The target is Cphy_1568, a UPF0246 family protein from Lachnoclostridium phytofermentans.

Target sequence: MRIIISPAKKMVENIEALPVCGEPSFIDQTNQLLTYLKSLSYEEAKEIWNCNDQLATMNFERIASMNLKTKLTPAILSYQGIQYQYMAPEVLEKDQLEYIQEHLYILSGFYGILKPLDGVTAYRLEMQAKVNLSDKKDLYEFWGSLLYNKLREETDFILNLASKEYSKCIERYVTEDVRLVTCVFGERKGEKVIEKGTYAKMARGEMVRYMAEHKISTMSEVKKFDRLDFSYDENLSNETKLVFLKGESNVRDRK

The site joins two mostly loop stretches, N14 to V20 and A88 to L97, with P74, L77, Q85, L117 and R209 nearby. It mixes hydrophobic and charged side chains.

The binder is an antibody Fv, numbered sequentially along each chain.

Starting design: VH: EVQLLESGGGLVQPGGSLRLSCAASGFRFSSYSMSWVRQAPGKGLEWVSYISGRGGYTYYADSVKGRFTISRDNSKNTLYLQMNSLRAEDTAVYYCAKRGYSWGYYFDYWGQGTLVTVSS VL: NFMLTQPHSVSESPGKTVTISCTRSSGSIARNYVQWYQQRPGSSPTTVIYEDNQRPSGVPDRFSGSIDSSSNSASLTISGLKTEDEADYYCQSYDSSNHYVFGGGTKLTVL

The two are predicted to dock like this:
Amino acid sequence: MRIIISPAKKMVENIEALPVCGEPSFIDQTNQLLTYLKSLSYEEAKEIWNCNDQLATMNFERIASMNLKTKLTPAILSYQGIQYQYMAPEVLEKDQLEYIQEHLYILSGFYGILKPLDGVTAYRLEMQAKVNLSDKKDLYEFWGSLLYNKLREETDFILNLASKEYSKCIERYVTEDVRLVTCVFGERKGEKVIEKGTYAKMARGEMVRYMAEHKISTMSEVKKFDRLDFSYDENLSNETKLVFLKGESNVRDRK
Amino acid sequence: EVQLLESGGGLVQPGGSLRLSCAASGFRFSSYSMSWVRQAPGKGLEWVSYISGRGGYTYYADSVKGRFTISRDNSKNTLYLQMNSLRAEDTAVYYCAKRGYSWGYYFDYWGQGTLVTVSS
Amino acid sequence: NFMLTQPHSVSESPGKTVTISCTRSSGSIARNYVQWYQQRPGSSPTTVIYEDNQRPSGVPDRFSGSIDSSSNSASLTISGLKTEDEADYYCQSYDSSNHYVFGGGTKLTVL
């Protein structure tokens, strides 16, 4: 089983709490993207980053001086945001760290796919960014089937905890020999399930933590997730989608 | 050179409060989790509280939950422990401890300690 | 919750070898790394072993650490004992529920 999660926009450098234990698998493709980004004017780069001048200036200077081999931070400690806060990688035990290093992949528009302890530099490049590189119209075309093929070599079962923006890189190429199962975290509103992004990010991080603590390897064990007041709903779930509902335990008596 | 300097200890009555400080230097403070570890007179070491490098996660020993609050100010390279509702059994030397750079959760540097005495 | 149990005291003559045990009450001792700290009277603790068997820079190689899964214990071994080794020694491990857990400590006397 392999687990995929989203990155975060905000990143920090020089976190030294855990060692760097590897190089990103697609560093050559990352270098192609870096060369492309360095070739852009400020206005072109700002449009790609879709941000204000303060952030665009910071990222333009970052790209100009970027070296993919120096000032490396473990990927799972570099990304900052609610998902990573609830995952709490800084407090995982030895066997839990071994679990995530074996099972967890972080998707990235810049690196493609990362192991948690791969060494990274801080960047800004969302998977949805409008790039034009070597006749590729976007990053989905640039990465193609590379990310899926990497996962397929290691597993026939992928648990998807990533947002749609990132999981599309995998979903487009899934073959019948690989089971991809998406976890959905939401609230019941009448007949519908409403997913709130903040709670979904909390739950995705907490699910990774839950799985590492229990060394989860089966679907039945994933379904037992009950943190942050979420519980599995069998009626809304199917073979490719596990729905977890936040809210009250409203058990209806049968009569 | 890594240095950790605790201060703020003293004599206090039961039910009272104290705030401990730990001034850190010689390393990138925000990159490391920090802990308070205490030692009652003639007794062993007891972990008290933990805070992550960026302050997002805090944990407490059961003996101090709800009474103690750990915090940090990364702009001042300072770790804090607010101790409320103090009891006689909180009497101890309180050490500031820095997490080491390793796969193991261990403390590579310790401060000199500051004594807290809770007595009526 | 788990505990780390150490003998209260050990003593031995200069030049001899001593072993201090650290037994985990529940769950495997190998689940996380074990650390050892030395504390001389009136001083702060210092690390003598981390990650089961690693020595920090400056710690003599006569200090060694080991794990015995069959007895569910860790051991600190000090060979060629010197009078300066007289101190209290604490083992420590980590757990996601309890966080940092120390053993009760062992007083080493060098006669």

All structures and outcomes here are computed, and none has been checked by experiment.

## Mutant 1: heavy-chain 99 and 101

The swaps are R to L at position 99 and Y to K at position 101, both in heavy-chain CDR3. The starting design has no reliable binding pose, so their original contacts are unknown. Predicted affinity stays just as poor, and the parent is kept. The mutant cannot be placed reliably either.

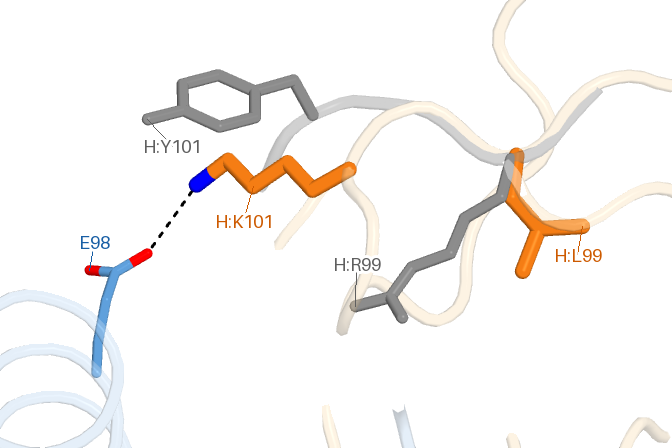
Heavy-chain R to L at position 99 and Y to K at position 101 are overlaid, old side chains in gray and new in orange, with target E98 in blue. In every panel, a dashed line is a polar contact in that particular model; the text goes by what most predictions agree on, which may be fewer bonds.

## Mutant 2: heavy-chain 28, 54, 57 and 105

The same unplaced parent takes four heavy-chain swaps: R to T at position 28, R to S at position 54, Y to R at position 57 and Y to R at position 105. Together they are expected to enhance affinity greatly, and this becomes the parent.

In CDR2, R57 lies against target E90 and forms a salt bridge with it, while S54 grazes target I15 and E16. In CDR3, R105 rests on target V91 and hydrogen-bonds to its backbone. T28 makes no lasting contact. The arginines plausibly suit this acidic loop, but no swap can be credited alone.

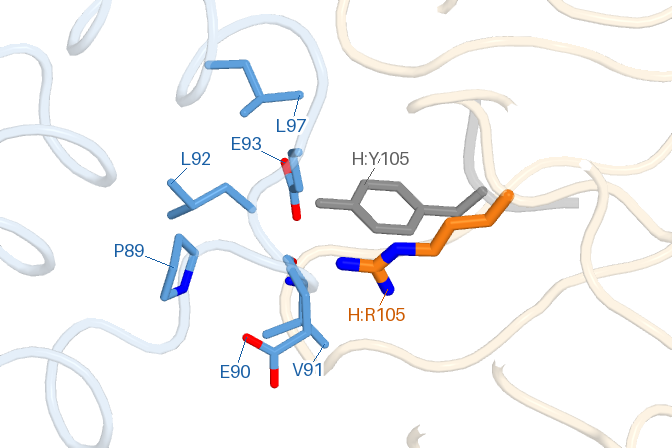
Heavy-chain Y to R at position 105 is shown with target P89 to E93 and L97.

## Mutant 3: light-chain 98

Light-chain CDR3 takes N to W at position 98, where the asparagine touches target V91. This probably reduces predicted affinity, so the parent stays. Tryptophan still meets V91, and light-chain S96 gains contact with target E93, but heavy-chain S31 loses its hydrogen bond to the target N14 backbone. The larger ring may shift the binder.

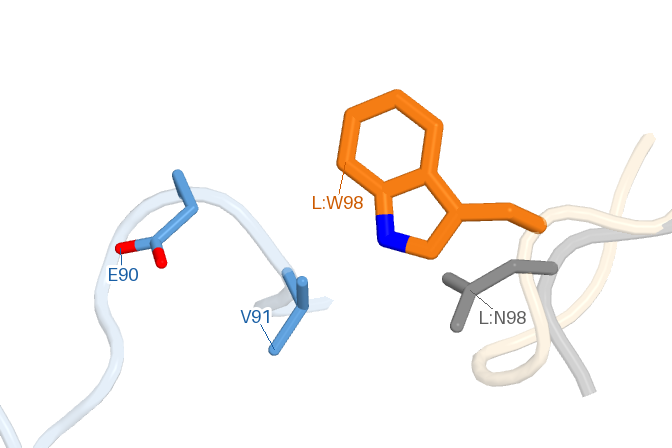
Light-chain N to W at position 98 is overlaid near target E90 and V91.

## Mutant 4: light-chain 100

The swap is Y to V at position 100 in light-chain CDR3, where tyrosine has no stable target contact. It is expected to enhance affinity and is carried forward. Valine also stays off the target, but heavy-chain R99 now leans on target L18, suggesting an indirect effect on loop packing.

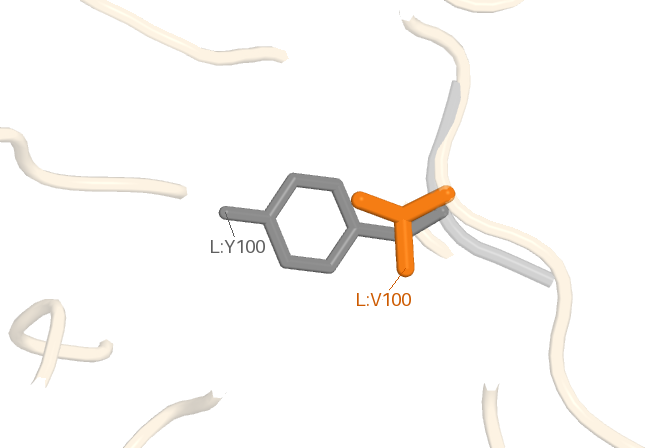
Light-chain Y to V at position 100 is shown with no target residue nearby.

## Mutant 5: light-chain 98 and 100

The light chain takes N to R at position 98 and V to Y at position 100. Only the asparagine touches the target, at V91. Reduced affinity is expected, and the parent stands.

Neither new residue holds a target contact. Heavy-chain S31 and Y32 slide from target N14 and A17 to I15 and E16. Simply undoing the valine swap may explain the decline.

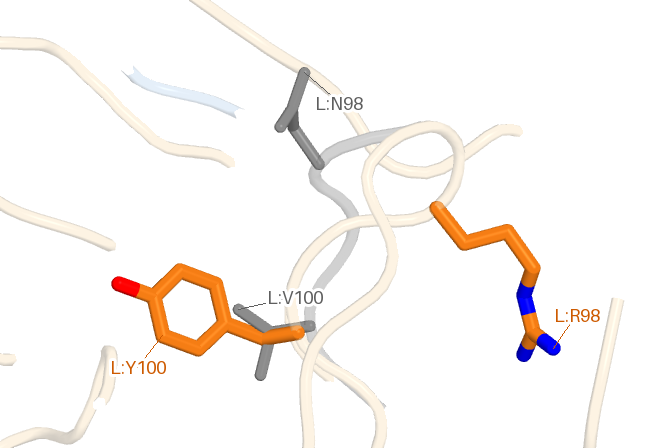
Light-chain N to R at position 98 and V to Y at position 100 are overlaid, with no target residue nearby.

## Mutant 6: heavy-chain 105, light-chain 98

Heavy-chain R to F at position 105 joins light-chain N to R at position 98. Both old residues rest on target V91. The pair is expected to reduce affinity sharply and is dropped. No dependable pose remains; changing both neighbours of V91 may unsettle the loops in this background.

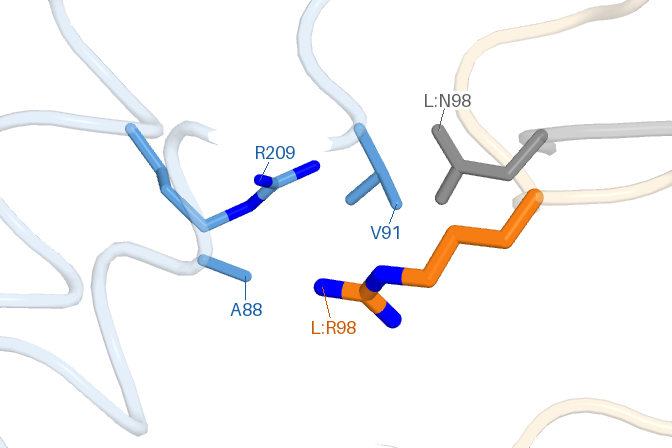
Light-chain N to R at position 98 is shown with target A88, V91 and R209.

## Mutant 7: light-chain 31 and 94

The light-chain swaps are R to Y at position 31 and Y to V at position 94. R31, in CDR1, makes backbone hydrogen bonds with target K94 and D95 and a salt bridge with D95, though it sits near the target's like-charged K215. Y94, in CDR3, lies against target E93. Predicted affinity falls, leaving the parent in place.

Y31 touches target D95, Q96, E213 and K215 and hydrogen-bonds to the backbone of A212 to H214, while V94 only brushes E93. The new contacts may not repay the lost salt bridge and aromatic packing, but the two swaps cannot be separated.

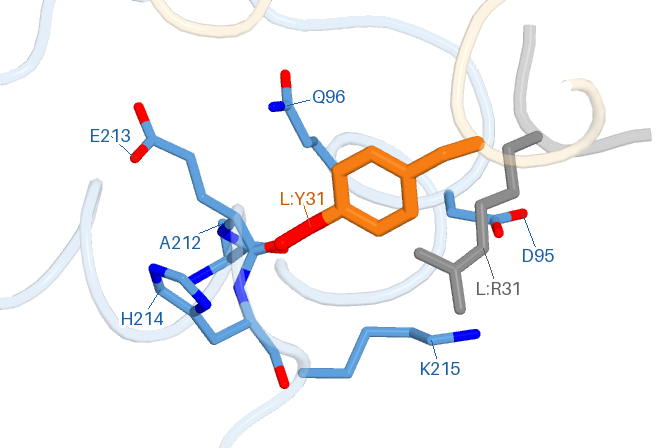
Light-chain R to Y at position 31 is shown with target D95, Q96 and A212 to K215.

## Mutant 8: heavy-chain 57, light-chain 100

Heavy-chain R to W at position 57 accompanies light-chain V to Y at position 100. The arginine bonds to the target Q85 backbone, touches A88 and pairs with E90; the valine has no regular partner. A large reduction in affinity is expected, and the parent stays.

The mutant has no trustworthy pose. It differs from mutant 2 only by the tryptophan, which points to lost charge pairing or excess bulk there.

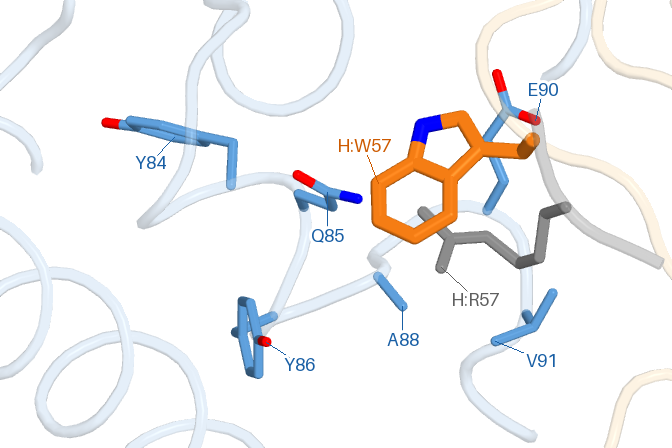
Heavy-chain R to W at position 57 is shown with target Y84 to Y86, A88, E90 and V91.

## Mutant 9: heavy-chain 104, light-chain 98 and 100

Heavy-chain G to A at position 104 comes with light-chain N to R at position 98 and V to Y at position 100. Only the asparagine has a steady partner, target V91. Affinity is expected to stay about the same, so the parent is retained.

None of the new residues engages the target. Heavy-chain Y50 and R99 now bond to target E16 as heavy-chain S33 lets go. Alanine appears to offset the loss seen in mutant 5, perhaps by adjusting heavy-chain CDR3.

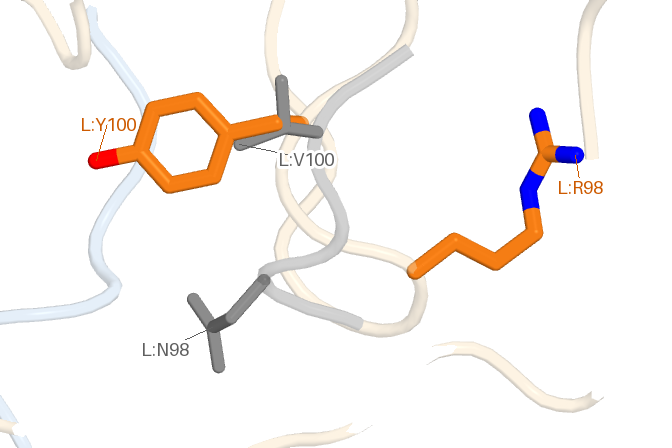
Light-chain N to R at position 98 and V to Y at position 100 are overlaid, with no target residue in range.

## Mutant 10: heavy-chain 105, light-chain 98 and 100

Heavy-chain R to F at position 105 comes with light-chain N to R at position 98 and V to Y at position 100. The old arginine and asparagine touch target V91, while the valine stays clear. The combination is expected to enhance affinity and becomes the parent.

F105 covers target V91 and L92, while R98 and Y100 make no lasting contact. Light-chain N32 gains a hydrogen bond to the target K94 backbone, and light-chain S96 gains one to E93.

Only phenylalanine separates this from mutant 5, so its fit to that hydrophobic pair probably helps. Yet mutant 6 differs only in having light-chain V100. The benefit therefore seems to need Y100, for reasons the contacts do not reveal.

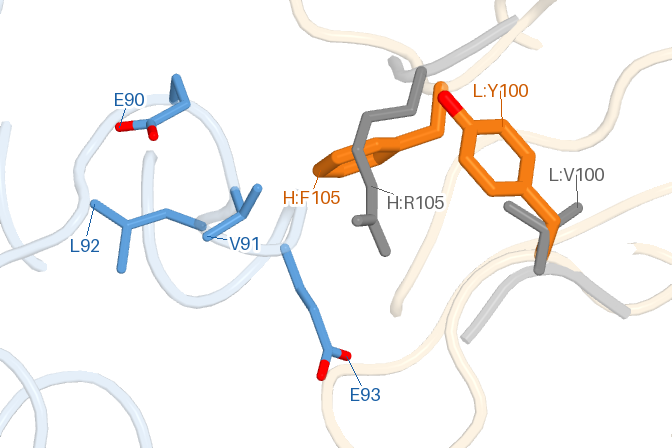
Heavy-chain R to F at position 105 and light-chain V to Y at position 100 are shown with target E90 to E93.

## Mutant 11: heavy-chain 104

Heavy-chain CDR3 takes G to Y at position 104, where glycine has no stable target contact. This is expected to reduce affinity greatly and is not kept. The binder can no longer be placed with confidence. Since alanine is tolerated in mutant 9, the loop may lack room for a ring.

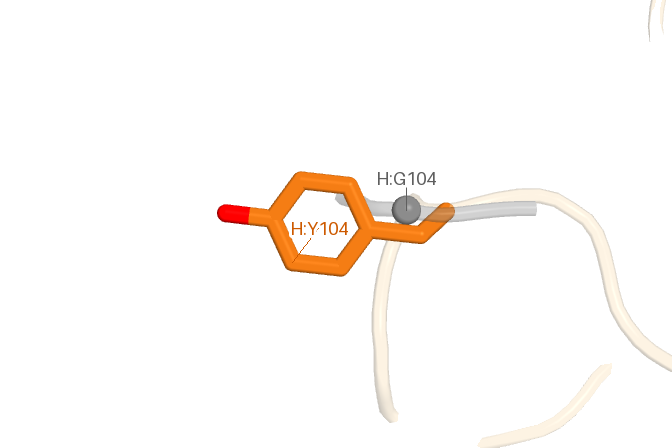
Heavy-chain G to Y at position 104 is shown with no target residue nearby.

## Mutant 12: heavy-chain 100, light-chain 32

Heavy-chain G to L at position 100 pairs with light-chain N to T at position 32. The glycine grazes target L18, and the asparagine hydrogen-bonds to target E93 and the K94 backbone. Predicted affinity drops steeply, and the parent stands. No reliable pose emerges. Leucine may crowd its loop, or threonine may miss those bonds.

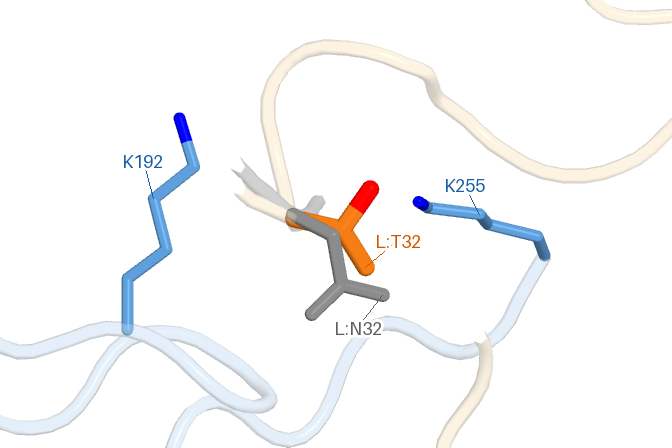
Light-chain N to T at position 32 is overlaid near target K192 and K255.

## Mutant 13: heavy-chain 57 and 103, light-chain 95

The swaps are heavy-chain R to Y at position 57 and W to I at position 103, plus light-chain D to Y at position 95. R57 engages target Q85, A88, E90 and V91. W103 nestles among target L18, P19, P74, L77, L97 and L117 and bonds to the P19 backbone. Light-chain D95 sits near the similarly charged target E93.

Much lower affinity is expected, so the parent remains. Without a dependable pose the cause is uncertain, but losing the large ring and the salt bridge could outweigh any relief of repulsion.

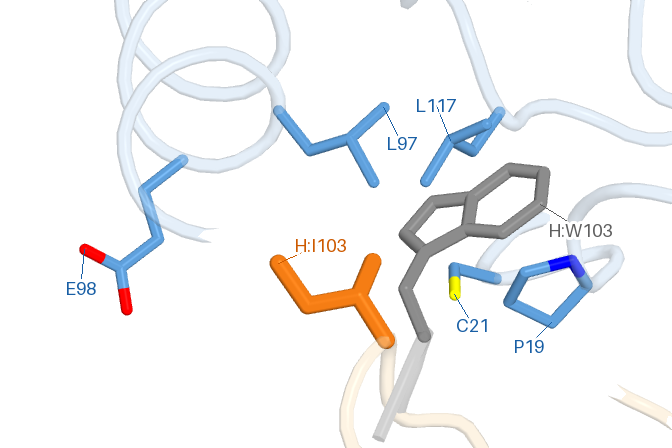
Heavy-chain W to I at position 103 is overlaid near target P19, C21, L97, E98 and L117.

## Mutant 14: heavy-chain 104, light-chain 32

Heavy-chain G to Y at position 104 joins light-chain N to Q at position 32. The glycine has no steady partner, while the asparagine bonds to target E93 and K94. These swaps are expected to reduce affinity severely and are dropped. The pose is again unresolved. Tyrosine alone does this in mutant 11, so glutamine's effect is unknown.

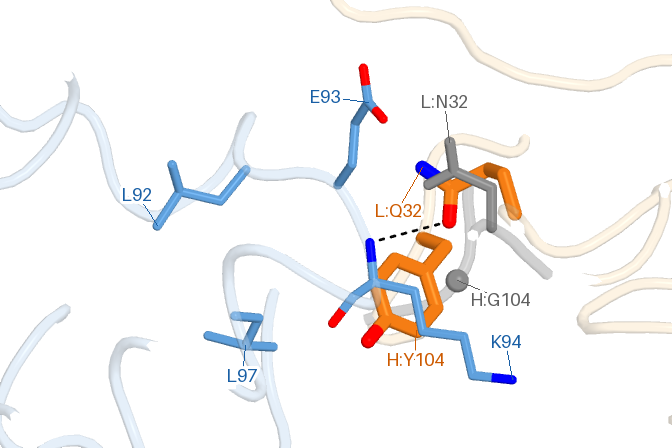
Light-chain N to Q at position 32 and heavy-chain G to Y at position 104 are shown with target L92 to K94 and L97.

## The resulting design

Mutant 10 is the best overall, with a confidently modelled interface and far better predicted affinity than the start. It carries heavy-chain T28, S54, R57 and F105 and light-chain R98, with light-chain Y100 restored.

Final design: VH: EVQLLESGGGLVQPGGSLRLSCAASGFTFSSYSMSWVRQAPGKGLEWVSYISGSGGRTYYADSVKGRFTISRDNSKNTLYLQMNSLRAEDTAVYYCAKRGYSWGFYFDYWGQGTLVTVSS VL: NFMLTQPHSVSESPGKTVTISCTRSSGSIARNYVQWYQQRPGSSPTTVIYEDNQRPSGVPDRFSGSIDSSSNSASLTISGLKTEDEADYYCQSYDSSRHYVFGGGTKLTVL

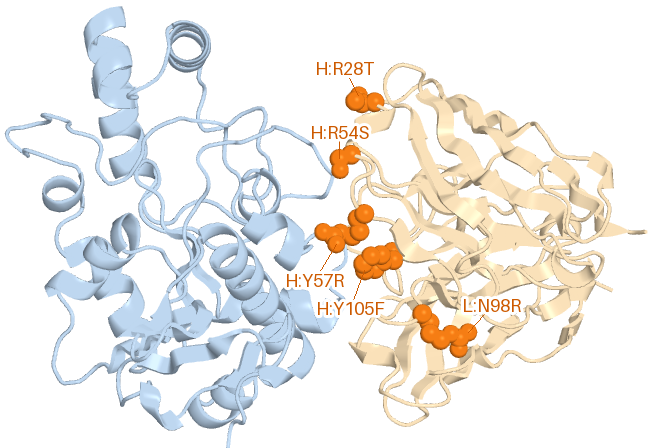
The final complex shows the target in pale blue, the binder in pale orange and side chains changed from the start as orange spheres.

The predictions favor aromatic side chains at the centre: heavy-chain W103 in the hydrophobic pocket around target L18 and L97, and heavy-chain F105 on target V91 and L92, accompanied by light-chain Y100. Around them they favor complementary charges, with heavy-chain R57 at target E90, light-chain R31 at target D95 and the untested light-chain D52 at target K94. Small polar residues add hydrogen bonds, from light-chain N32 and S96 to target E93 and from heavy-chain S31 to the target backbone at N14 and A17.

They disfavor a bulky residue at heavy-chain 104, tryptophan at heavy-chain 57, and heavy-chain F105 combined with light-chain R98 and V100. Swaps at heavy-chain 100 and 103 or light-chain 31, 32, 94 and 95 also call for caution, though those losses come only from combined swaps.